# Nanobody substitutions against a glyoxylase-like hydrolase

The site poses a problem of mixed chemistry: aliphatic side chains and acidic groups lie close together, mostly on loops, and a binder must cover the former without leaving the latter stripped of water and unpaired. The target is a glyoxylase-like metal-dependent hydrolase (beta-lactamase superfamily II) from Paenibacillaceae, and the binder is a 125-residue nanobody.

Target sequence: MRISEKVYWIGSGLLGMNATDELDCNVYLLDGGSEQAIIDCGTGYGLMNIMEELRRDGFDPESVRYILLTHAHMDHAGGAAAMRELTGARIVASRLSASFLERGDEEAIGLAQAREADVYPSDCRLNACKVDSVVEHGQLMQIGDLTVEVIETPGHSCDMISFFIPDIRTLFCSDNVFVGGRIAAIDTPDFSMDQLFQSLMRLGNLHVERLMPGHLTPVVRNGIVPIRKAVDQFMCGSIPESIV

Starting nanobody: EVQLVESGGGVVQPGGSLRLSCAASGFTFIIFAMYWYRQAAGIERELIAAIGPRGKTKYVDSVKGRFTISRDNSENTMYLQMNSLRAEDTGLYYCARPSNDTYILWSVDQSALSWGQGTLVTVSS

Co-folded model of the target and the binder:
């Protein structure tokens, strides 16, 4: 589904529009004109449904040049190995995400714990995935006509990055912040409320019109408002409401 | 706001059955674990049954084989089927929800829970 000139919402689970697997995060296609990128992969369970949404929007899976991973949690990166094989696209991730994905490290991404708590099926596994490009804070990438800036935003997880496209004032913030200034506070070893606050302050300095979160609805106008609302709550000594 | 409303309590004879319900609203029910607690007179609340978002269950030994926890995610409702009731099952029954997503299905930390108002079960001859 087209949600702005260059951005398509092609995957979403129960916390979004429920268009693909119920456990999927929001998955986006970024249209650079001559080539496309996908942001995140879902769990892998919804891969064929994500490809169907992409085709319905008029895109060819083989025109996808890059798969940009925000972090290695199962609902974001679980489909990475299969999507890489299907599309031929290059996997792009942070150094820390890359180490988890290449090892299939279910403990490091909290999947082992999440299965214990019945969040994922008992037979849910992370397939190891080669990462073709490691990116760092401040790095610029070209995707067709679009310049994408990598921003390190740890807090929800230790490996999280965000992708900002200045020319279209669009931020793929993953699980940093959601509509209404909500956060995702989870009981994992690598969650840090202090790092989340610092990361949100960093994002609050961007000129964000469109906010593309990992769950719930995208914010297509005034996308800076949820970020600043969450920052203001932290600055007042409060914790923003969690979606979980 | 989070709201949990228990129903289905009543007076029953030993060996009888009751089915409790917990209607939930104000949150995304389907992603949360849900709990049943029991409180007898003069005793602290005791966790007796838990159900994960996907239906994985755990029970305290005293109710295993007699009580069944279940959920209907389409109706945002949790249930406790209580069979072969005994006098020691008498008490207030509460549904509860964790305040955060937890990676421990069975938790004894009551300070992190949202609670219903309770429903009374009396087992008497």
């Amino acid at each position: 589904m087209r949600i702005s000139e260059k951005v398509y919402w092609i995957g979403s689970g129960l916390l979004g529009m429920n268009a693909t697997d119920e456990l999927d995060c929001n998955v986006y296609l970024l249209d650079g004109g001559s080539e496309q990128a996908i942001i995140d992969c879902g769990t892998g369970y919804g891969l064929m449904n994500i490809m169907e949404e992409l085709r319905r929007d008029g895109f060819d899976p083989e025109s996808v040049r890059y798969i940009l991973l925000t972090h290695a949690h199962m609902d974001h990166a679980g489909g990475a190995a299969a999507m890489r094989e299907l599309t031929g696209a290059r996997i792009v991730a942070s150094r820390l995400s890359a180490s988890f994905l290449e090892r299939g490290d279910e403990e490091a991404i909290g999947l082992a714990q999440a299965r214990e708590a019945d969040v994922y099926p008992s037979d849910c596994r992370l397939n190891a995935c080669k990462v073709d490009s490691v990116v760092e804070h401040g790095q610029l990438m070209q995707i067709g006509d679009l310049t994408v800036e990598v921003i390190e935003t740890p807090g929800h997880s230790c490996d999280m990055i965000s992708f900002f496209i200045p020319d279209i004032r669009t931020l793929f913030c993953s699980d940093n912040v959601f509509v209404g200034g909500r956060i995702a506070a989870i009981d994992t070893p690598d969650f840090s409320m202090d790092q989340l606050f610092q990361s949100l302050m960093r994002l609050g300095n961007l000129h964000v019109e469109r906010l593309m979160p990992g769950h719930l609805t995208p914010v297509v106008r005034n996308g800076i408002v949820p970020i600043r609302k969450a920052v203001d709550q932290f600055m007042c000594g409060s914790i923003p409401e969690s979606i979980v | 706001e989070v709201q949990l409303v228990e129903s289905g309590g009543g007076v029953v004879q030993p060996g009888g059955s009751l089915r409790l319900s917990c209607a939930a609203s104000g949150f995304t029910f389907i992603i949360f674990a849900m709990y049943w607690y029991r409180q007898a007179a003069g005793i602290e609340r005791e966790l007796i049954a838990a159900i994960g978002p996907r239906g994985k269950t755990k029970y305290v030994d005293s109710v295993k084989g007699r009580f069944t926890i279940s959920r209907d995610n389409s109706e945002n409702t949790m249930y406790l089927q209580m069979n072969s009731l005994r006098a020691e099952d008498t008490g207030l029954y509460y549904c509860a929800r964790p305040s955060n997503d937890t990676y421990i299905l069975w938790s004894v930390d009551q300070s992190a829970l949202s609670w219903g108002q309770g429903t009374l079960v009396t087992v008497s001859s």

Every structure and binding outcome here comes from computational prediction, with nothing measured. Numbering runs sequentially along each chain, without an antibody scheme. Each mutant is made from the best design so far, called the parent sequence.

## Mutant 1: R54H+Y103I+I104T

In the binder's CDR2, R54 forms a salt bridge with target E22 and lies against target residues D118 to P121. In CDR3, Y103 rests on target Q113, A114 and T188, while I104 grazes target A117.

The predicted grip of this variant on the target loosens sharply. No reliable binding geometry emerges. Losing two well-connected side chains is a plausible cause, but the three substitutions cannot be separated.

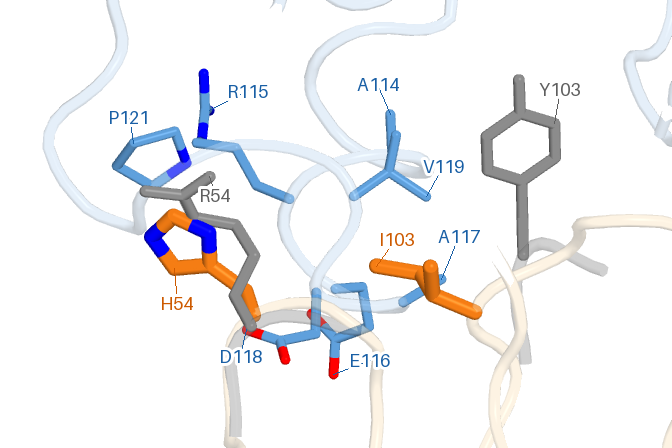
R54H and Y103I laid onto the parent's pose near target A114 to V119 and P121, with old side chains gray, new ones orange and target residues blue. These views use one predicted model apiece and draw its polar contacts as dashes; only those that persist from model to model count as bonds in the text.

## Mutant 2: P53H+R54L+D101Y

Binder P53 touches target D118, R54 pairs with target E22, and D101 in CDR3 lies against target V244.

With these three substitutions, predicted affinity falls steeply. The complex cannot be modelled with confidence, so contacts cannot show which change is responsible.

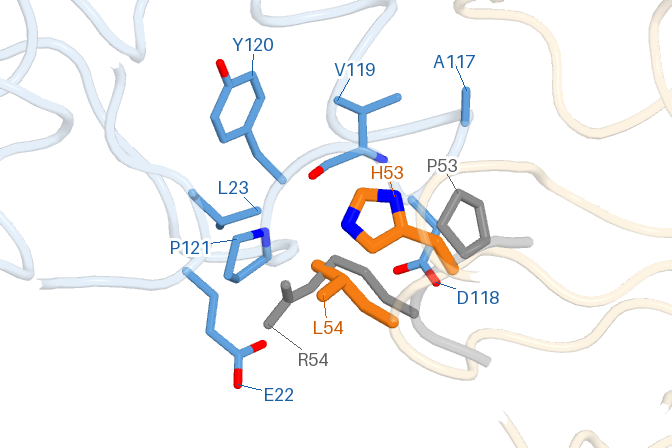
R54L and P53H with target E22, L23 and A117 to P121.

## Mutant 3: N100H

N100, in the binder's CDR3, only brushes target V244.

Prediction places N100H about level with the parent sequence, which is kept. Histidine makes the same marginal contact. A backbone hydrogen bond appears between binder D101 and target V244, without evident benefit.

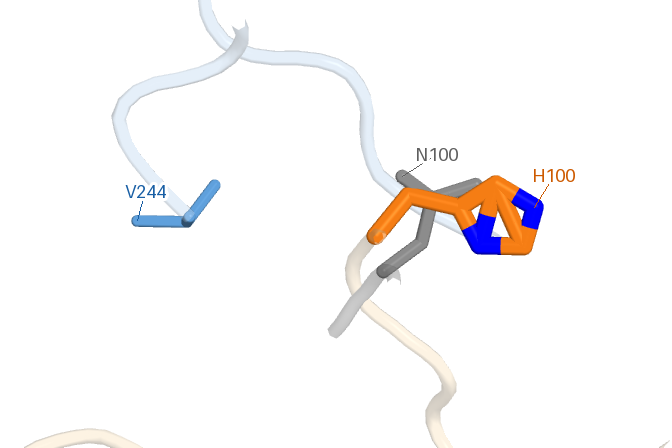
N100H beside target V244.

## Mutant 4: D101L

Binder D101 holds a charged side chain against the nonpolar target V244.

Should D101L be made, recognition of the target is expected to improve. Leucine contacts target I186 as well as V244, and its backbone hydrogen-bonds to that of target D187. Binder N100 also gains target A185, and binder Y103 gains target G110. A hydrocarbon probably suits this patch better than a carboxylate, which is costly to bury. D101L enters the parent sequence.

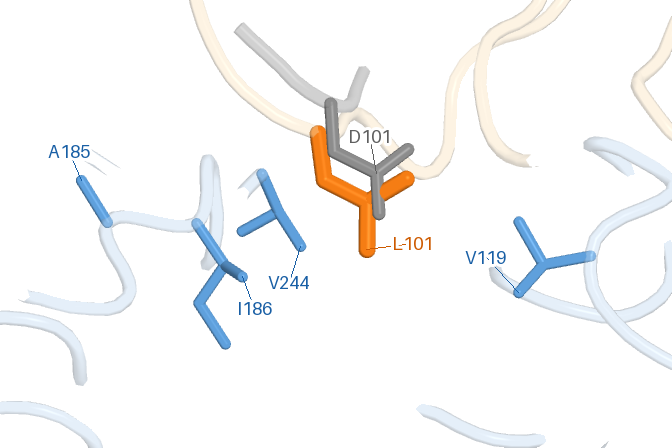
D101L among target V119, A185, I186 and V244.

## Mutant 5: F32L+N100H+A112H

Binder F32, in CDR1, leans on target V244, and N100 now meets target A185. A112, in CDR3, has no lasting target contact.

This variant binds the target better, by prediction, and all three substitutions carry forward. H100 spreads across target A185, I186 and D187, whereas L32 scarcely reaches V244 and H112 finds no steady partner. The contacts point to position 100, but N100H alone is neutral before D101L, so the credit stays with the group.

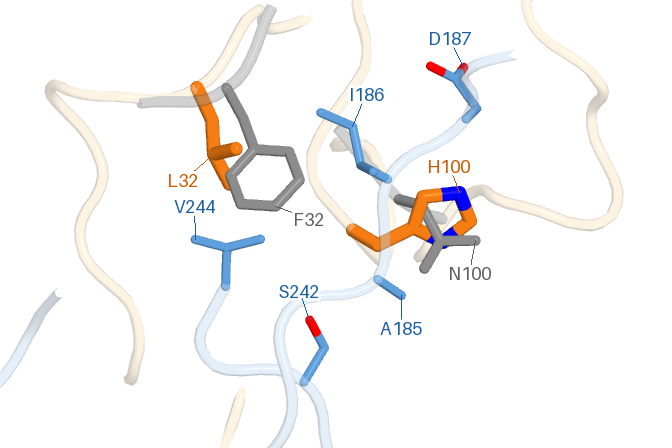
N100H and F32L with target A185, I186, D187, S242 and V244.

## Mutant 6: R54L

Binder R54 pairs with target E22, lies along D118, Y120 and P121, and hydrogen-bonds to D118 through its backbone.

For R54L, the direction of predicted binding is downward. Leucine keeps the backbone bond and the packing, even adding target V119, but cannot form the salt bridge. The positive charge therefore seems useful on this acidic surface.

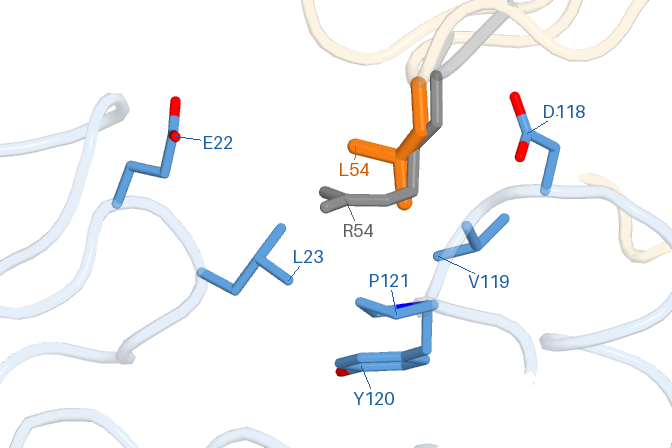
R54L with target E22, L23 and D118 to P121.

## Mutant 7: G52Y

G52, in the binder's CDR2, makes only glancing contact with target D118.

The modelled grip of the G52Y variant loosens. Tyrosine settles against D118, and binder P53, R54 and Y103 each gain a contact. However, binder I31 loses target L15, L101 loses its backbone bond to target A185, and Y103 loses target G110. Making room for the ring may shift the binder at the expense of its other loops.

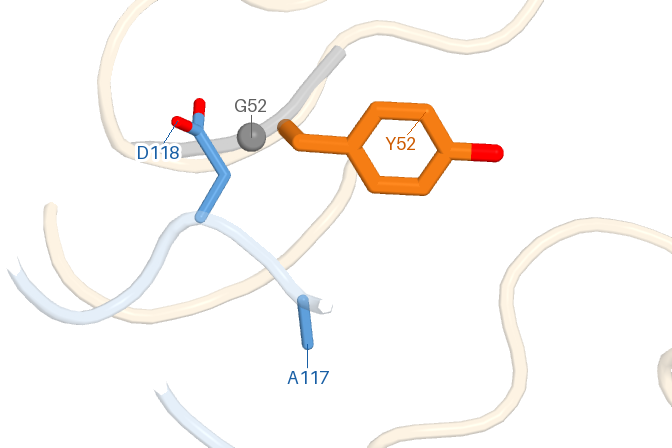
G52Y beside target A117 and D118.

## Mutant 8: G55P+Y103W+L105R

The backbone of binder G55 hydrogen-bonds to target D118, and L105 in CDR3 covers target A117. Binder Y103 now sits among target G110, Q113, A114, V119, I186 and T188, with a backbone bond to D187.

When the binder is modified this way, its computed affinity falls a long way, and no dependable pose remains. Proline lacks a backbone NH, tryptophan needs more room, and arginine brings charge to a nonpolar contact. Any of these could contribute.

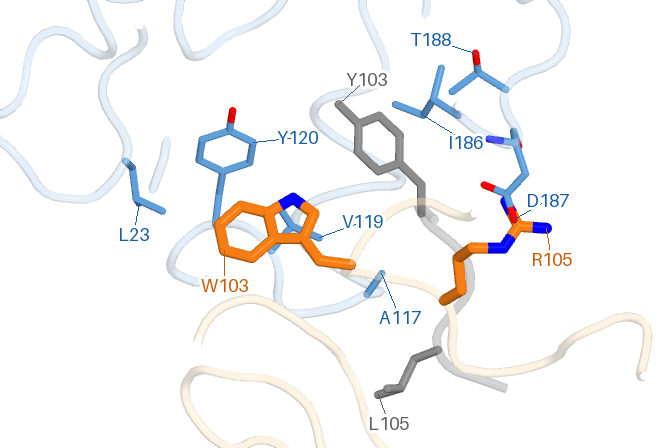
Y103W and L105R laid onto the parent's pose, with target residues including A117, V119, I186 and T188.

## Mutant 9: I104M

Binder I104 lies at the fringe of the interface, just reaching target A117 and D187.

The calculation places I104M roughly level with the parent sequence, so isoleucine stays. Methionine only skims A117. Target D187 gains hydrogen bonds from binder H100 and H112 and loses one from T102, an exchange with no apparent net value.

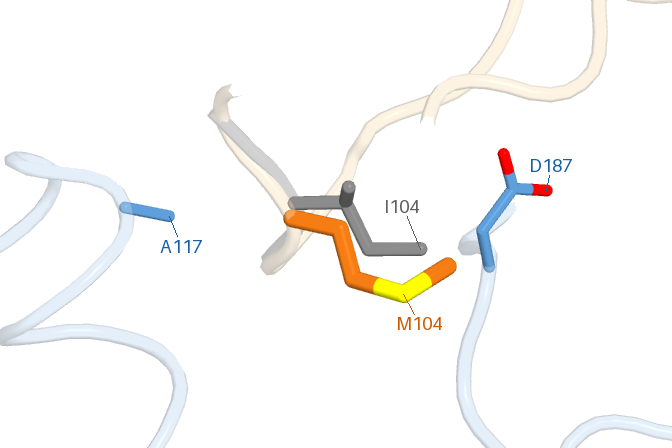
I104M near target A117 and D187.

## Mutant 10: H100L

Binder H100 lies across target A185, I186 and D187.

Should H100L be made, predicted recognition will improve, and the substitution joins the parent sequence. Leucine touches A185 and D187 and adds no partner, so the contacts do not explain the gain. A nonpolar side chain may simply be easier to bury here.

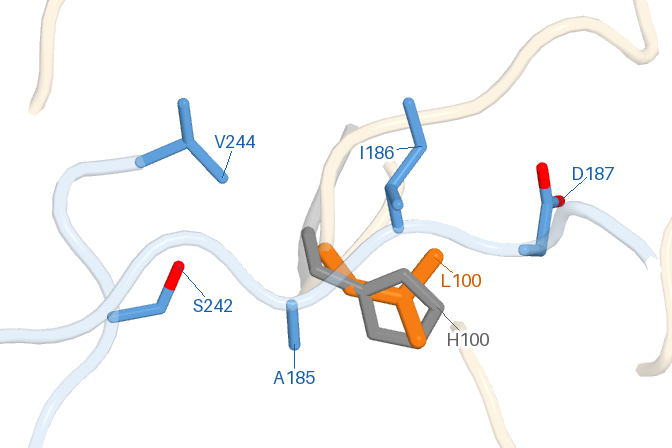
H100L with target A185, I186, D187, S242 and V244.

## Mutant 11: K56H+S99N+T102R

Binder K56, in CDR2, forms a salt bridge with target E116, hydrogen-bonds to its backbone and also engages D118. In CDR3, S99 grazes target S242 and V244, and T102 grazes target V119 and D187.

The variant is predicted to bind far worse. H56 retains D118 but loses both links to E116, N99 and R102 remain marginal, and binder L105 leaves target A117. Losing lysine's reach and charge is a likely factor, though it is not tested alone.

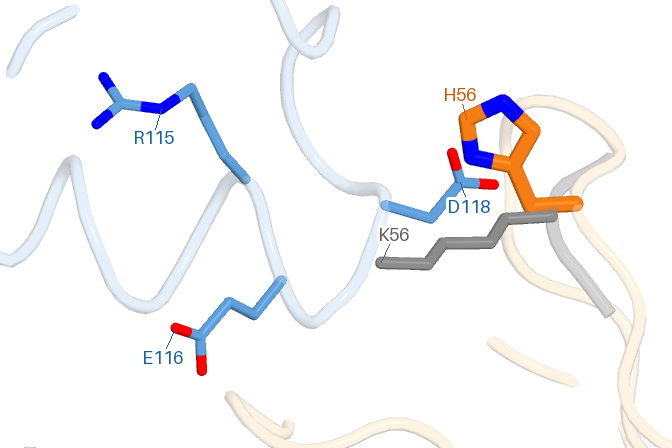
K56H with target R115, E116 and D118.

## Mutant 12: Y103N

Binder Y103 spans the target surface from G110, Q113 and A114 to V119, I186 and T188.

For Y103N, the direction of computed binding is steeply downward. The binder has no convincing placement. This single substitution isolates the tyrosine's importance: a small polar amide presumably cannot fill the space that the ring occupies.

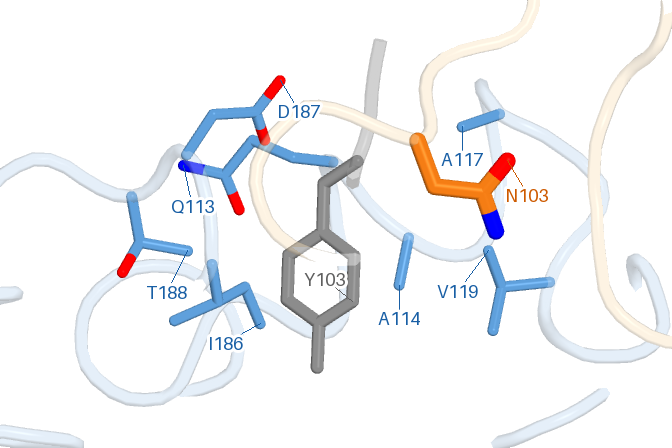
Y103N laid onto the parent's pose among target Q113, A114, A117, V119 and I186 to T188.

## Mutant 13: I30G+L100G+L101I

Binder I30, in CDR1, contacts target L14, and L100 contacts target A185 and D187. Binder L101 bonds to the backbone of those last two and rests on target I186 and V244.

The predicted grip loosens greatly. Both glycines make only faint contact. I101 touches V119 and V244 but lacks I186 and both backbone bonds. Binder L32, Y103 and L105 also lose contacts, although T28 and I31 gain some. Lost nonpolar surface, added flexibility and branching near the backbone are all possible causes.

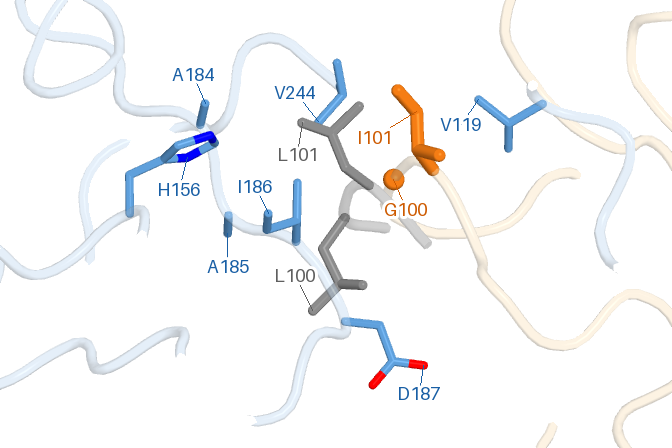
L101I and L100G with target V119, H156, A184 to D187 and V244.

## Mutant 14: G55A+R97Y+L105I

Binder G55 bonds to target D118, R97 in CDR3 hydrogen-bonds to the backbone of target V244, and L105 covers target A117.

With these substitutions, expected affinity falls markedly. A55 and I105 preserve the old contacts, but Y97 has no steady partner. Binder T28 loses target L15 and Y103 loses target I186, while I31 gains target V244. The missing arginine bond may matter, as may backbone strain at position 55, but neither is isolated.

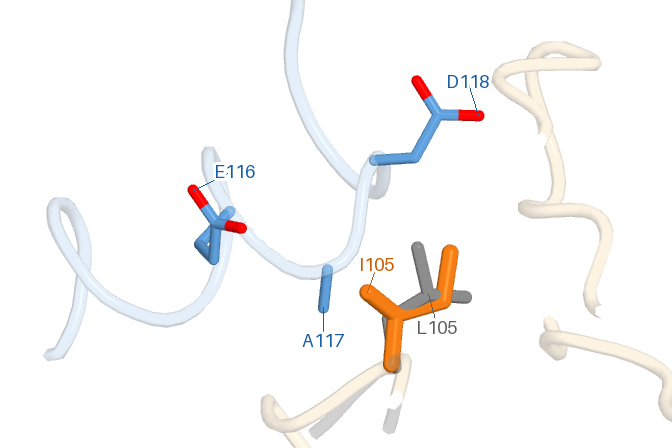
L105I beside target E116, A117 and D118.

## What this target wants from a binder

The best design is mutant 10, which carries F32L+N100L+D101L+A112H relative to the start and is predicted to bind far better.

Final sequence: EVQLVESGGGVVQPGGSLRLSCAASGFTFIILAMYWYRQAAGIERELIAAIGPRGKTKYVDSVKGRFTISRDNSENTMYLQMNSLRAEDTGLYYCARPSLLTYILWSVDQSHLSWGQGTLVTVSS

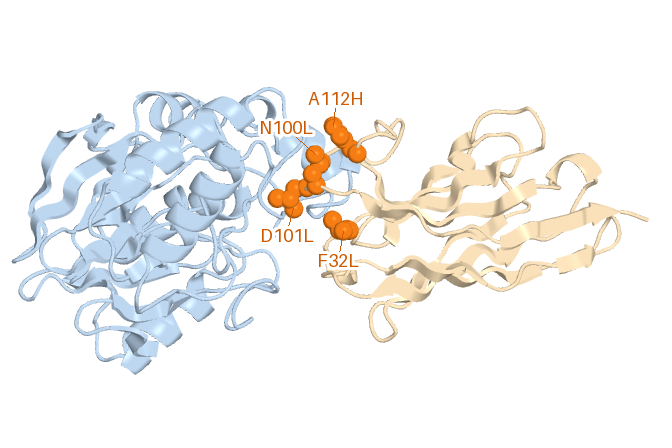
The final complex, with the target pale blue, the binder pale orange and side chains that differ from the start as orange spheres.

The predictions favor a largely nonpolar CDR3 contact surface: leucines at binder positions 100 and 101 against target A185 to D187 and V244, backbone pairing from position 101, and a tyrosine at 103 reaching between target A114 and I186. In CDR1, T28, I30 and I31 cover target L14 and L15.

In CDR2, they favor glycine over tyrosine at 52, backbone hydrogen bonds from positions 54 to 56 to target D118, and arginine over leucine at 54, although the salt bridge to target E22 is absent from the final model. Keeping binder K56, R97 and L105 also looks prudent, on evidence from combined substitutions only.

The predictions argue against a carboxylate at 101, bulk at 52, removal of the charge at 54 and, most strongly among the single substitutions, a small polar residue in place of Y103.